The target is an RNase H type-1 domain-containing protein from the Parcubacteria group.

Target sequence: MSIKKESGLRSGSRRASVTIYTDGGARGNPGPGGIGVVIYDAEGHVIKEHKAFLGFTTNNKAEYTAVIQALHIAQELQAERVRLLSDSRLIIEQLNRRFKVRDKDLAKLFTQVWNLAHSFRSVVFQHVRREQNKHADRLANEAMDAGTI

Starting minibinder: QLIRFDEGFMSKDFEFYDEDEGLEYNVSLRRFRDGDGTTTFTVNILIVDEDDELEEKEAEFDGADPAADALAYLSDLDLSSAEILAFLLA

In silico complex, binder last:
């Protein structure tokens, strides 16, 4: 939590802009799944880490679930502008409307992201390489390890 | 749910279902206000059919009476309600 900057300069703390890294996966695909979420403030400090075990799921469902949970957390932080990064090319291209969503289960998850995204002043979805997503990946793996032991 | 970030941003979501066509309409209304008093409404609509195929419509209104323009757009699509009117007039 980046408390000092907020308490020093602003009354009624809000996180006007956040950068979010998400990762989701399932071992065996389908299999035990997990997600990781890391949220940075505008100064580049980590202000939230989140991980969750999903039980039986697929890689793509886990990736969407990570985005959904990340956007819920962003709402709790009262963020106005969100930049969300994932190493899943598929979901980023779908969320940016460059790929169609043909899978029925993914279409339902897409719709949830769509509704959540419009509650923010802006949301930008960007692809990052796996090497740039190690923190969220580590959290997702920790969640899967803890849930399958 | 109504989302508000001071005077400069408001949003609310609405759902409509066309039982005859099997279409679900997810409607997001957003109001932006500039420091100079300019008001913009955006209307985003996600239409989901029985096969979970998705269609999206988007419109933006920032003219002399953007609330009236947004209402007319939604009414032409049969997507009006008392709650939508209340949001546009808030």
């Amino acid at each position: 939590m980046s408390i000092k900057k907020e308490s020093g300069l602003r009354s009624g703390s809000r996180r006007a802009s956040v950068t979010i890294y998400t990762d989701g996966g399932a071992r065996g695909n389908p299999g035990p799944g997990g997600i990781g979420v890391v949220i940075y403030d505008a100064e580049g400090h980590v202000i939230k880490e989140h991980k969750a075990f999903l039980g039986f799921t697929t890689n793509n469902k886990a990736e969407y679930t990570a985005v959904i949970q990340a956007l819920h957390i962003a709402q709790e932080l009262q963020a106005e502008r969100v930049r969300l990064l994932s190493d899943s090319r598929l979901i980023i291209e779908q969320l940016n409307r460059r790929f169609k969503v043909r899978d029925k289960d993914l279409a339902k998850l897409f719709t949830q992201v769509w509704n959540l995204a419009h509650s923010f002043r802006s949301v930008v979805f960007q692809h990052v390489r796996r090497e740039q997503n190690k923190h969220a990946d580590r959290l997702a793996n920790e969640a899967m390890d803890a849930g399958t032991i | 749910q109504l989302i508000r970030f001071d005077e400069g941003f408001m949003s609310k979501d609405f759902e409509f279902y066309d039982e005859d066509e099997g279409l679900e309409y997810n409607v997001s209304l957003r109001r932006f206000r500039d420091g100079d008093g300019t008001t913009t409404f955006t209307v985003n609509i996600l239409i989901v059919d029985e096969d979970d195929e998705l269609e999206e419509k988007e419109a933006e209104f920032d003219g002399a009476d953007p609330a009236a323009d947004a209402l007319a757009y939604l009414s032409d699509l049969d997507l009006s309600s008392a709650e939508i009117l209340a949001f546009l007039l808030a």

Every structure and every effect on binding described here is a computed prediction, not a measurement.

## Position 56

What happens with aspartate in place of the binder's Glu56, which forms a salt bridge with the target's Arg97 and packs against and hydrogen-bonds to its Trp114? Predicted binding stays about level, so the starting design remains the current lead. The shorter acid keeps the salt bridge but loses Trp114, and binder Arg30 drops two hydrogen bonds, apparently at little cost.

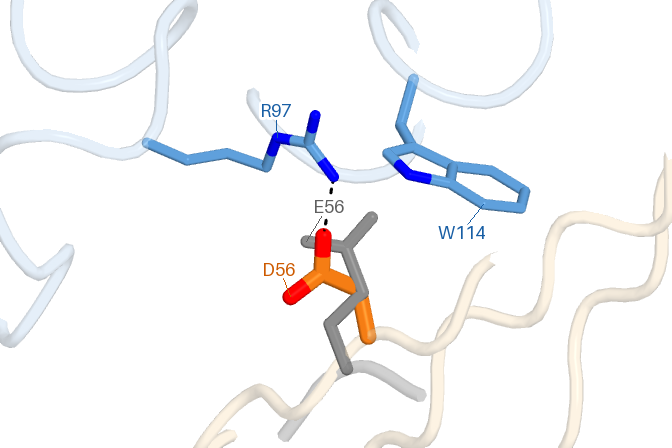
Aspartate in place of Glu56 near target Arg97 and Trp114, with the old side chain gray, the new one orange and target residues blue. The close-ups each come from a single predicted structure, whose polar contacts are dashed; the description keeps to bonds found in a majority of the models.

## Position 85

Does aspartate in place of Leu85, a binder helix residue with no steady target contact, matter? Predicted binding hardly moves, and the substitution is left behind. The aspartate makes no steady contact either, though binder Phe32 slips off target Arg121.

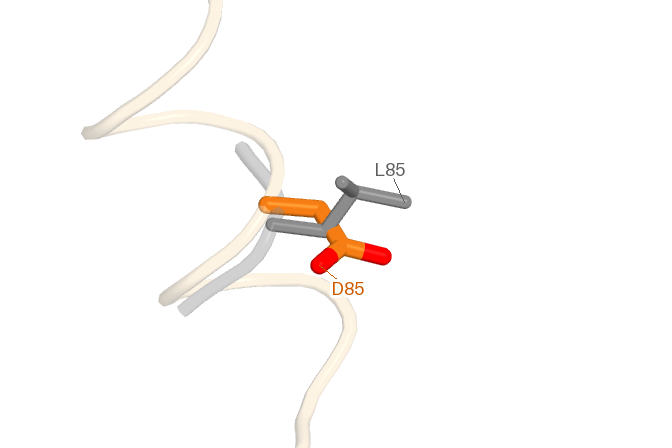
Aspartate in place of Leu85, with no target residue close enough to draw.

## Positions 5, 9 and 46

What about tyrosine in place of Phe5, with threonine in place of both Phe9 and Leu46? Phe5 rests on target Glu80, Phe9 on Ser119, Phe120 and Arg121, and Leu46 on Phe110, Thr111 and Trp114. This variant is predicted to diminish binding sharply and cannot be placed reliably on the target. Shrinking two hydrophobic side chains is a plausible cause, but the substitutions cannot be judged separately.

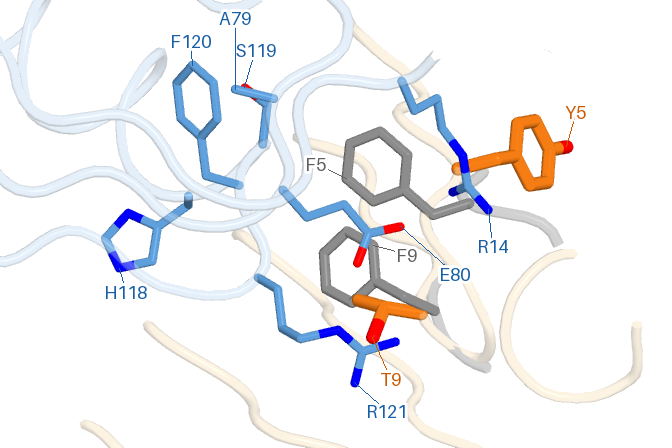
Tyrosine in place of Phe5 and threonine in place of Phe9, laid onto the earlier pose near target Glu80, Phe120 and Arg121.

## Positions 5, 7 and 35

How does tyrosine in place of Phe5 fare alongside serine in place of Glu7 and aspartate in place of Gly35? Of the old residues, only Phe5 has a steady contact, with target Glu80. The trio is predicted to boost binding and becomes the current lead.

In a shifted pose, Tyr5 packs against target Gln78, Ala79 and Glu80 and hydrogen-bonds to the Ala79 backbone. Ser7 bonds to target Glu80 and Arg121, while Asp35 finds no steady partner and binder Gly8 loses its bond to Arg121. The new hydroxyls may explain the gain, though none of the substitutions is isolated here.

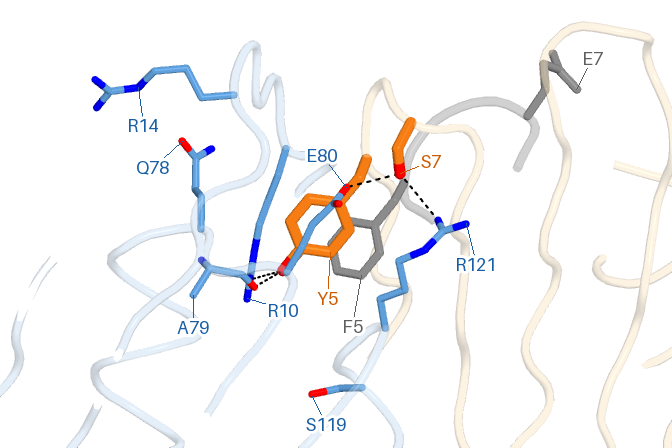
Tyrosine in place of Phe5 and serine in place of Glu7, near target Gln78, Ala79, Glu80 and Arg121.

## Position 28

How does aspartate do in place of Ser28, which sits against the target's Trp114 and His118? Binding is predicted to diminish greatly. Asp28 touches both rings, but the pose moves and binder Arg30 stops packing on His118. A charge is probably costly in this snug spot.

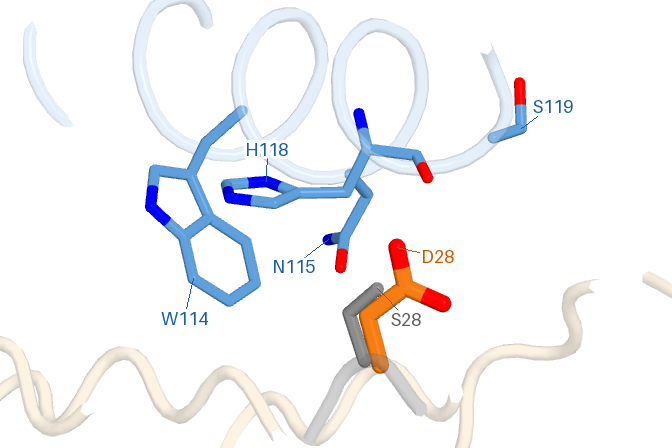
Aspartate in place of Ser28, beside target Trp114 and His118.

## Position 1

What comes of tyrosine in place of Gln1, which has no steady hold on the target? It is predicted to diminish binding. Tyr1 finds no partner either, yet the binder shifts and its Tyr5 loses target Ala79 and Glu80. The contacts do not reveal why it shifts.

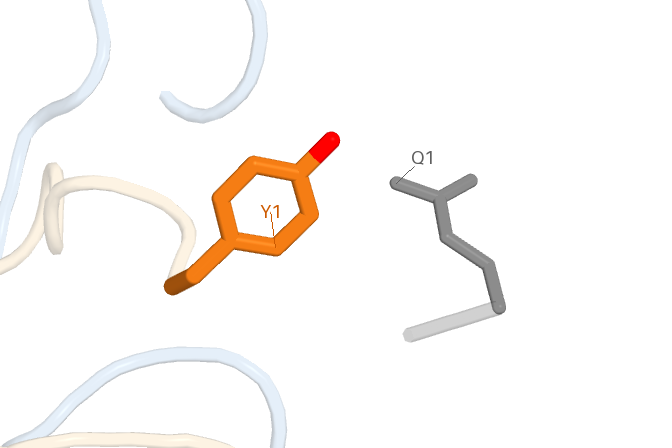
Tyrosine in place of Gln1, with the old binder laid onto the new pose and no target residue close enough to draw.

## Position 48

And isoleucine in place of Val48, which only grazes target Thr111? The prediction is diminished binding. Ile48 does pack against Thr111, but the pose changes and binder Ser7 loses its bond to target Arg121. Extra bulk here may unsettle the fit elsewhere.

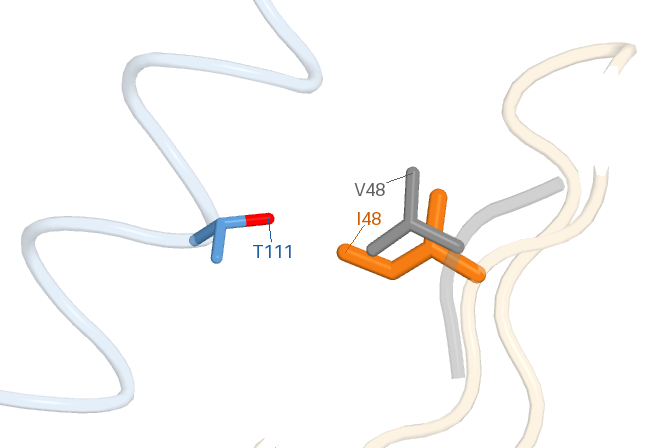
Isoleucine in place of Val48, next to target Thr111.

## Position 7

What is the effect of alanine in place of Ser7, which hydrogen-bonds to target Glu80 and Arg121? This substitution is predicted to diminish binding. Ala7 manages only a backbone bond to Arg121. Since the two residues differ by just a hydroxyl, that group likely contributes to the interface.

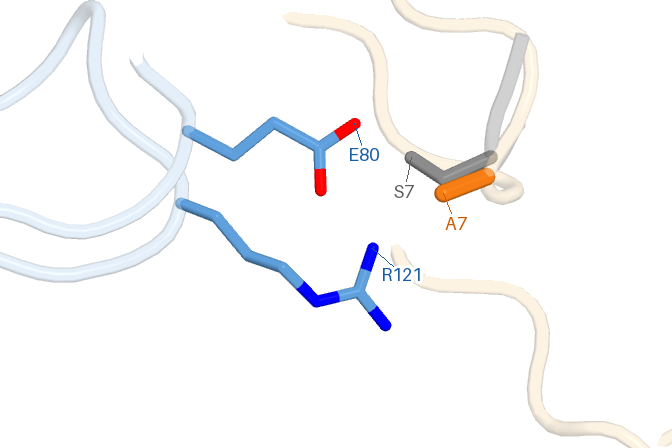
Alanine in place of Ser7, near target Glu80 and Arg121.

## Position 54

How does the design respond to arginine in place of Leu54, which leans on target Phe110? The variant is predicted to diminish binding substantially. Arg54 touches Phe110 and target Val101, even bonding to the latter's backbone. However, the pose shifts, separating binder Leu46 from Phe110 and breaking hydrogen bonds from binder Ser7 and Asn26. A long, charged side chain seems ill suited to this hydrophobic patch.

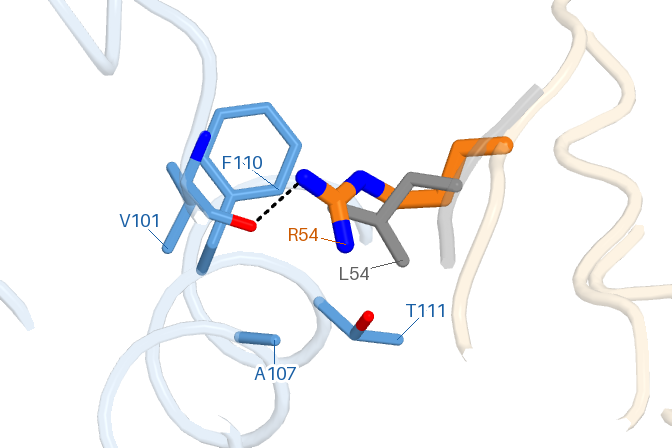
Arginine in place of Leu54, near target Val101 and Phe110.

## Position 52

What follows from glycine in place of Asp52, which packs on target Lys104 and forms a salt bridge with Lys108? Glycine is predicted to boost binding, and this variant takes over as the current lead. Gly52 merely brushes target Val101 and Ala107, but binder Leu54 now packs against Val101. Removing the side chain may let this strand settle closer, outweighing an exposed salt bridge.

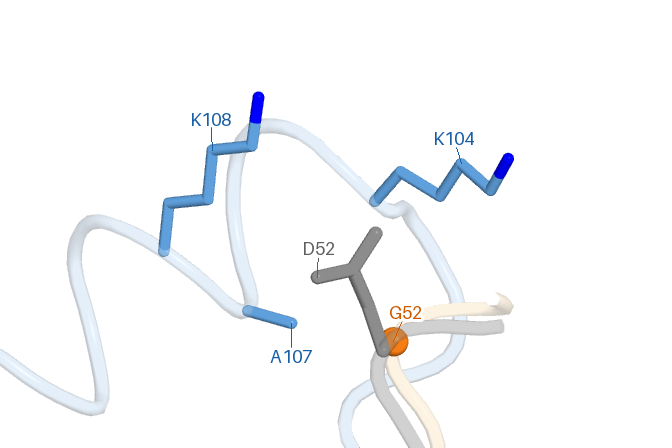
Glycine in place of Asp52, near target Lys104, Ala107 and Lys108.

## Position 50

Does it matter if aspartate stands in place of Glu50, whose backbone hydrogen-bonds to target Lys104? Predicted binding is essentially unchanged, and the current lead keeps its glutamate. Asp50 hardly reaches Lys104, suggesting that this loop contact counts for little.

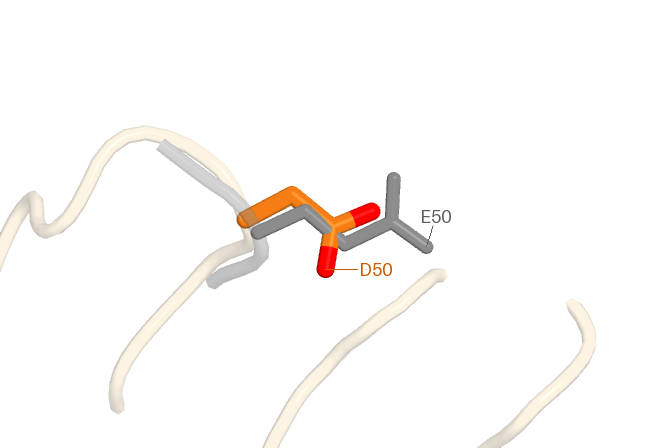
Aspartate in place of Glu50, with no target residue close enough to draw.

## Position 26

What about phenylalanine in place of Asn26, which in the current lead packs on target Trp114 and hydrogen-bonds to Asn115? It is predicted to diminish binding by a wide margin. The ring lies against target Thr111 and Asn115, giving up both the Trp114 contact and the hydrogen bond. A compact amide probably fits better, and can bond where the ring cannot.

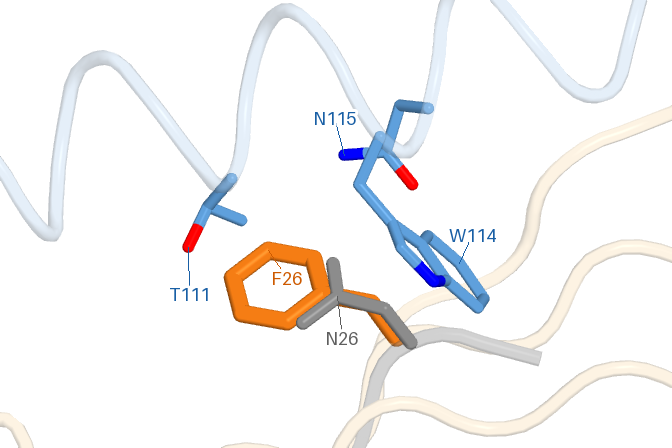
Phenylalanine in place of Asn26, near target Thr111, Trp114 and Asn115.

## Positions 1, 5 and 32

How do threonine in place of Gln1, lysine in place of Tyr5 and tyrosine in place of Phe32 perform together? Gln1 has no steady contact, Tyr5 covers target Gln78 to Glu80, and Phe32 rests on Arg121. The combination is predicted to diminish binding. In the altered pose, Tyr32 keeps Arg121, while neither Thr1 nor Lys5 engages the target. Losing the ring at position 5 is a likely but unproven cause.

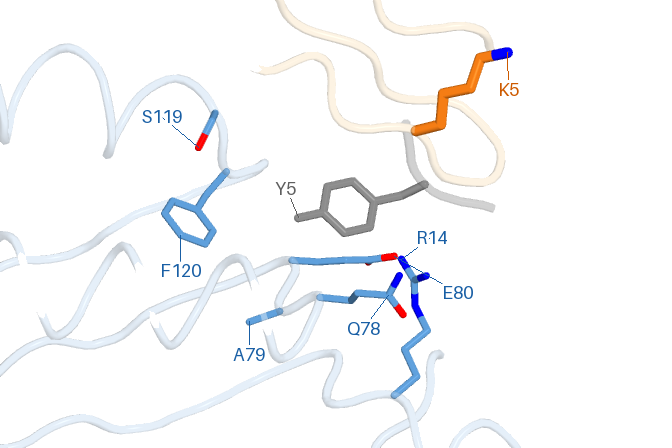
Lysine in place of Tyr5, near target Gln78, Ala79 and Glu80.

## Positions 5, 46 and 52

What if glutamate goes in place of Tyr5, phenylalanine in place of Leu46 and methionine in place of Gly52? Tyr5 holds the target's Gln78 to Glu80 loop, Leu46 meets Phe110, Thr111 and Trp114, and Gly52 skims Val101 and Ala107. Binding is predicted to diminish severely, and no dependable pose emerges. Repulsion from target Glu80 or crowding by either larger residue could be responsible.

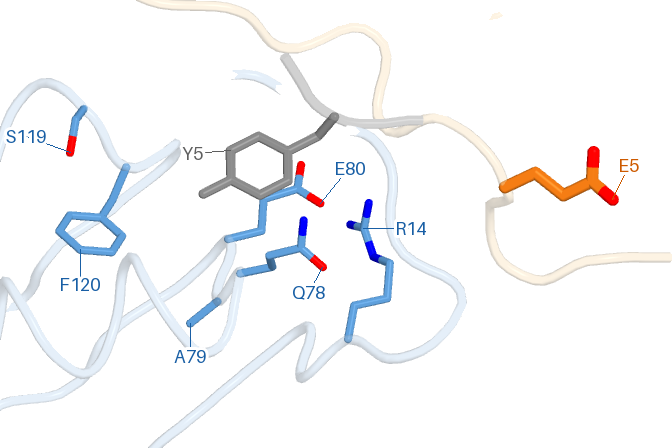
Glutamate in place of Tyr5, laid onto the earlier pose near target Gln78, Ala79 and Glu80.

## Position 30

What does leucine do in place of Arg30, which packs on target His118 and hydrogen-bonds to the backbone of His118, Phe120 and Arg121? This variant is predicted to diminish binding markedly. Leu30 still touches His118, but its side chain cannot donate hydrogen bonds, which probably explains the drop. Binder Asn26 also loses its bond to target Asn115, and a new salt bridge from binder Glu53 to target Arg102 does not compensate.

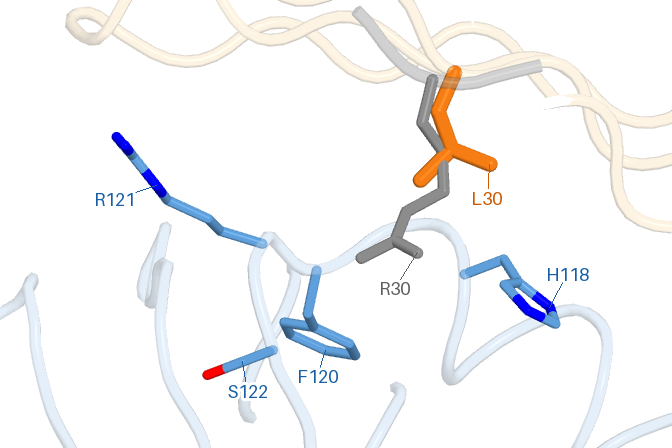
Leucine in place of Arg30, near target His118, Phe120 and Arg121.

## Positions 9, 30 and 51

What results from tyrosine in place of Phe9, lysine in place of Arg30 and proline in place of Asp51? Phe9 lies over target Ser119 to Arg121, Arg30 bonds to the nearby target backbone, and Asp51 grazes Lys104. Together they are predicted to diminish binding steeply.

Tyr9 loses Ser119 but bonds to the Phe120 backbone, binder Ser11 picks up Ser119, and Pro51 still grazes Lys104. Lys30 bonds only to His118. Its single amine may be a poor stand-in for arginine's broad guanidinium group, although the other substitutions could share the blame.

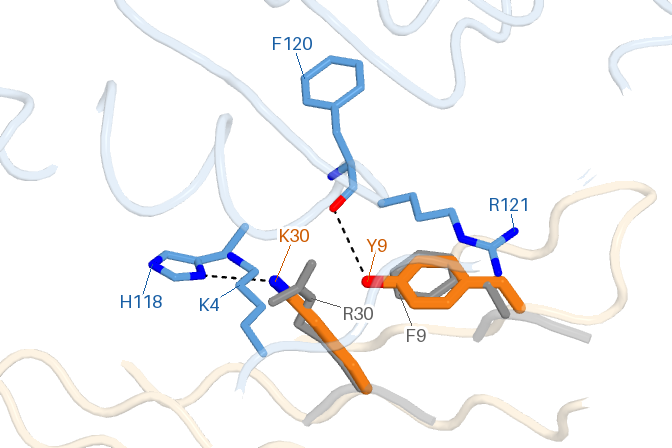
Tyrosine in place of Phe9 and lysine in place of Arg30 near target His118, Phe120 and Arg121, with the old binder laid onto the new pose.

## Position 13

How does asparagine fare in place of Asp13, which makes only glancing contact with target Asn115? It is predicted to boost binding and joins the current lead. Asn13 hydrogen-bonds to the Asn115 backbone, probably because its amide can donate to a carbonyl oxygen, as a charged aspartate cannot.

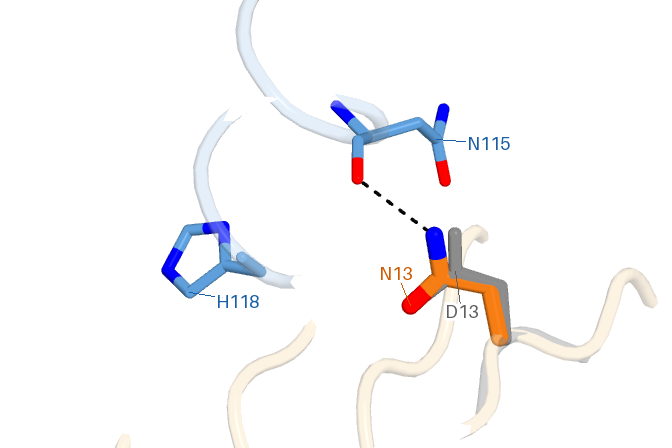
Asparagine in place of Asp13, near target Asn115 and His118.

## What the predictions favor

That last variant is the best overall, with a confidently modelled interface and far stronger predicted binding than the start. It carries Tyr5, Ser7, Asn13, Asp35 and Gly52.

Final sequence: QLIRYDSGFMSKNFEFYDEDEGLEYNVSLRRFRDDDGTTTFTVNILIVDEDGELEEKEAEFDGADPAADALAYLSDLDLSSAEILAFLLA

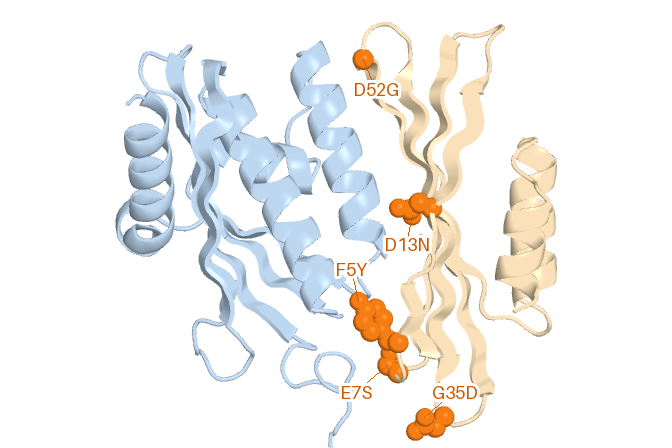
The final complex, with the target pale blue, the binder pale orange and side chains that differ from the start as orange spheres.

The predictions favor a binder sheet laid across the target helix bearing Phe110, Trp114 and His118. Binder Leu46 and Leu54 supply hydrophobic packing at Phe110, while small, uncharged Ser28 and Asn44 sit against Trp114 and His118. Compact amides at binder positions 13 and 26 bond to target Asn115, and arginine at 30 grips the backbone at the helix's end.

Around this core, the favored binder has aromatic rings at 9 and 32 against target Arg121, tyrosine at 5 and serine at 7 near target Glu80, and glycine at 52. Either acid serves at 56, opposite target Arg97.

The predictions argue against aspartate at binder position 28, arginine at 54, extra bulk at 26 or 48, and removing the hydrogen-bonding groups at 7 or 30. A new local contact is no guarantee of progress, especially when it comes with a shifted pose and lost contacts elsewhere.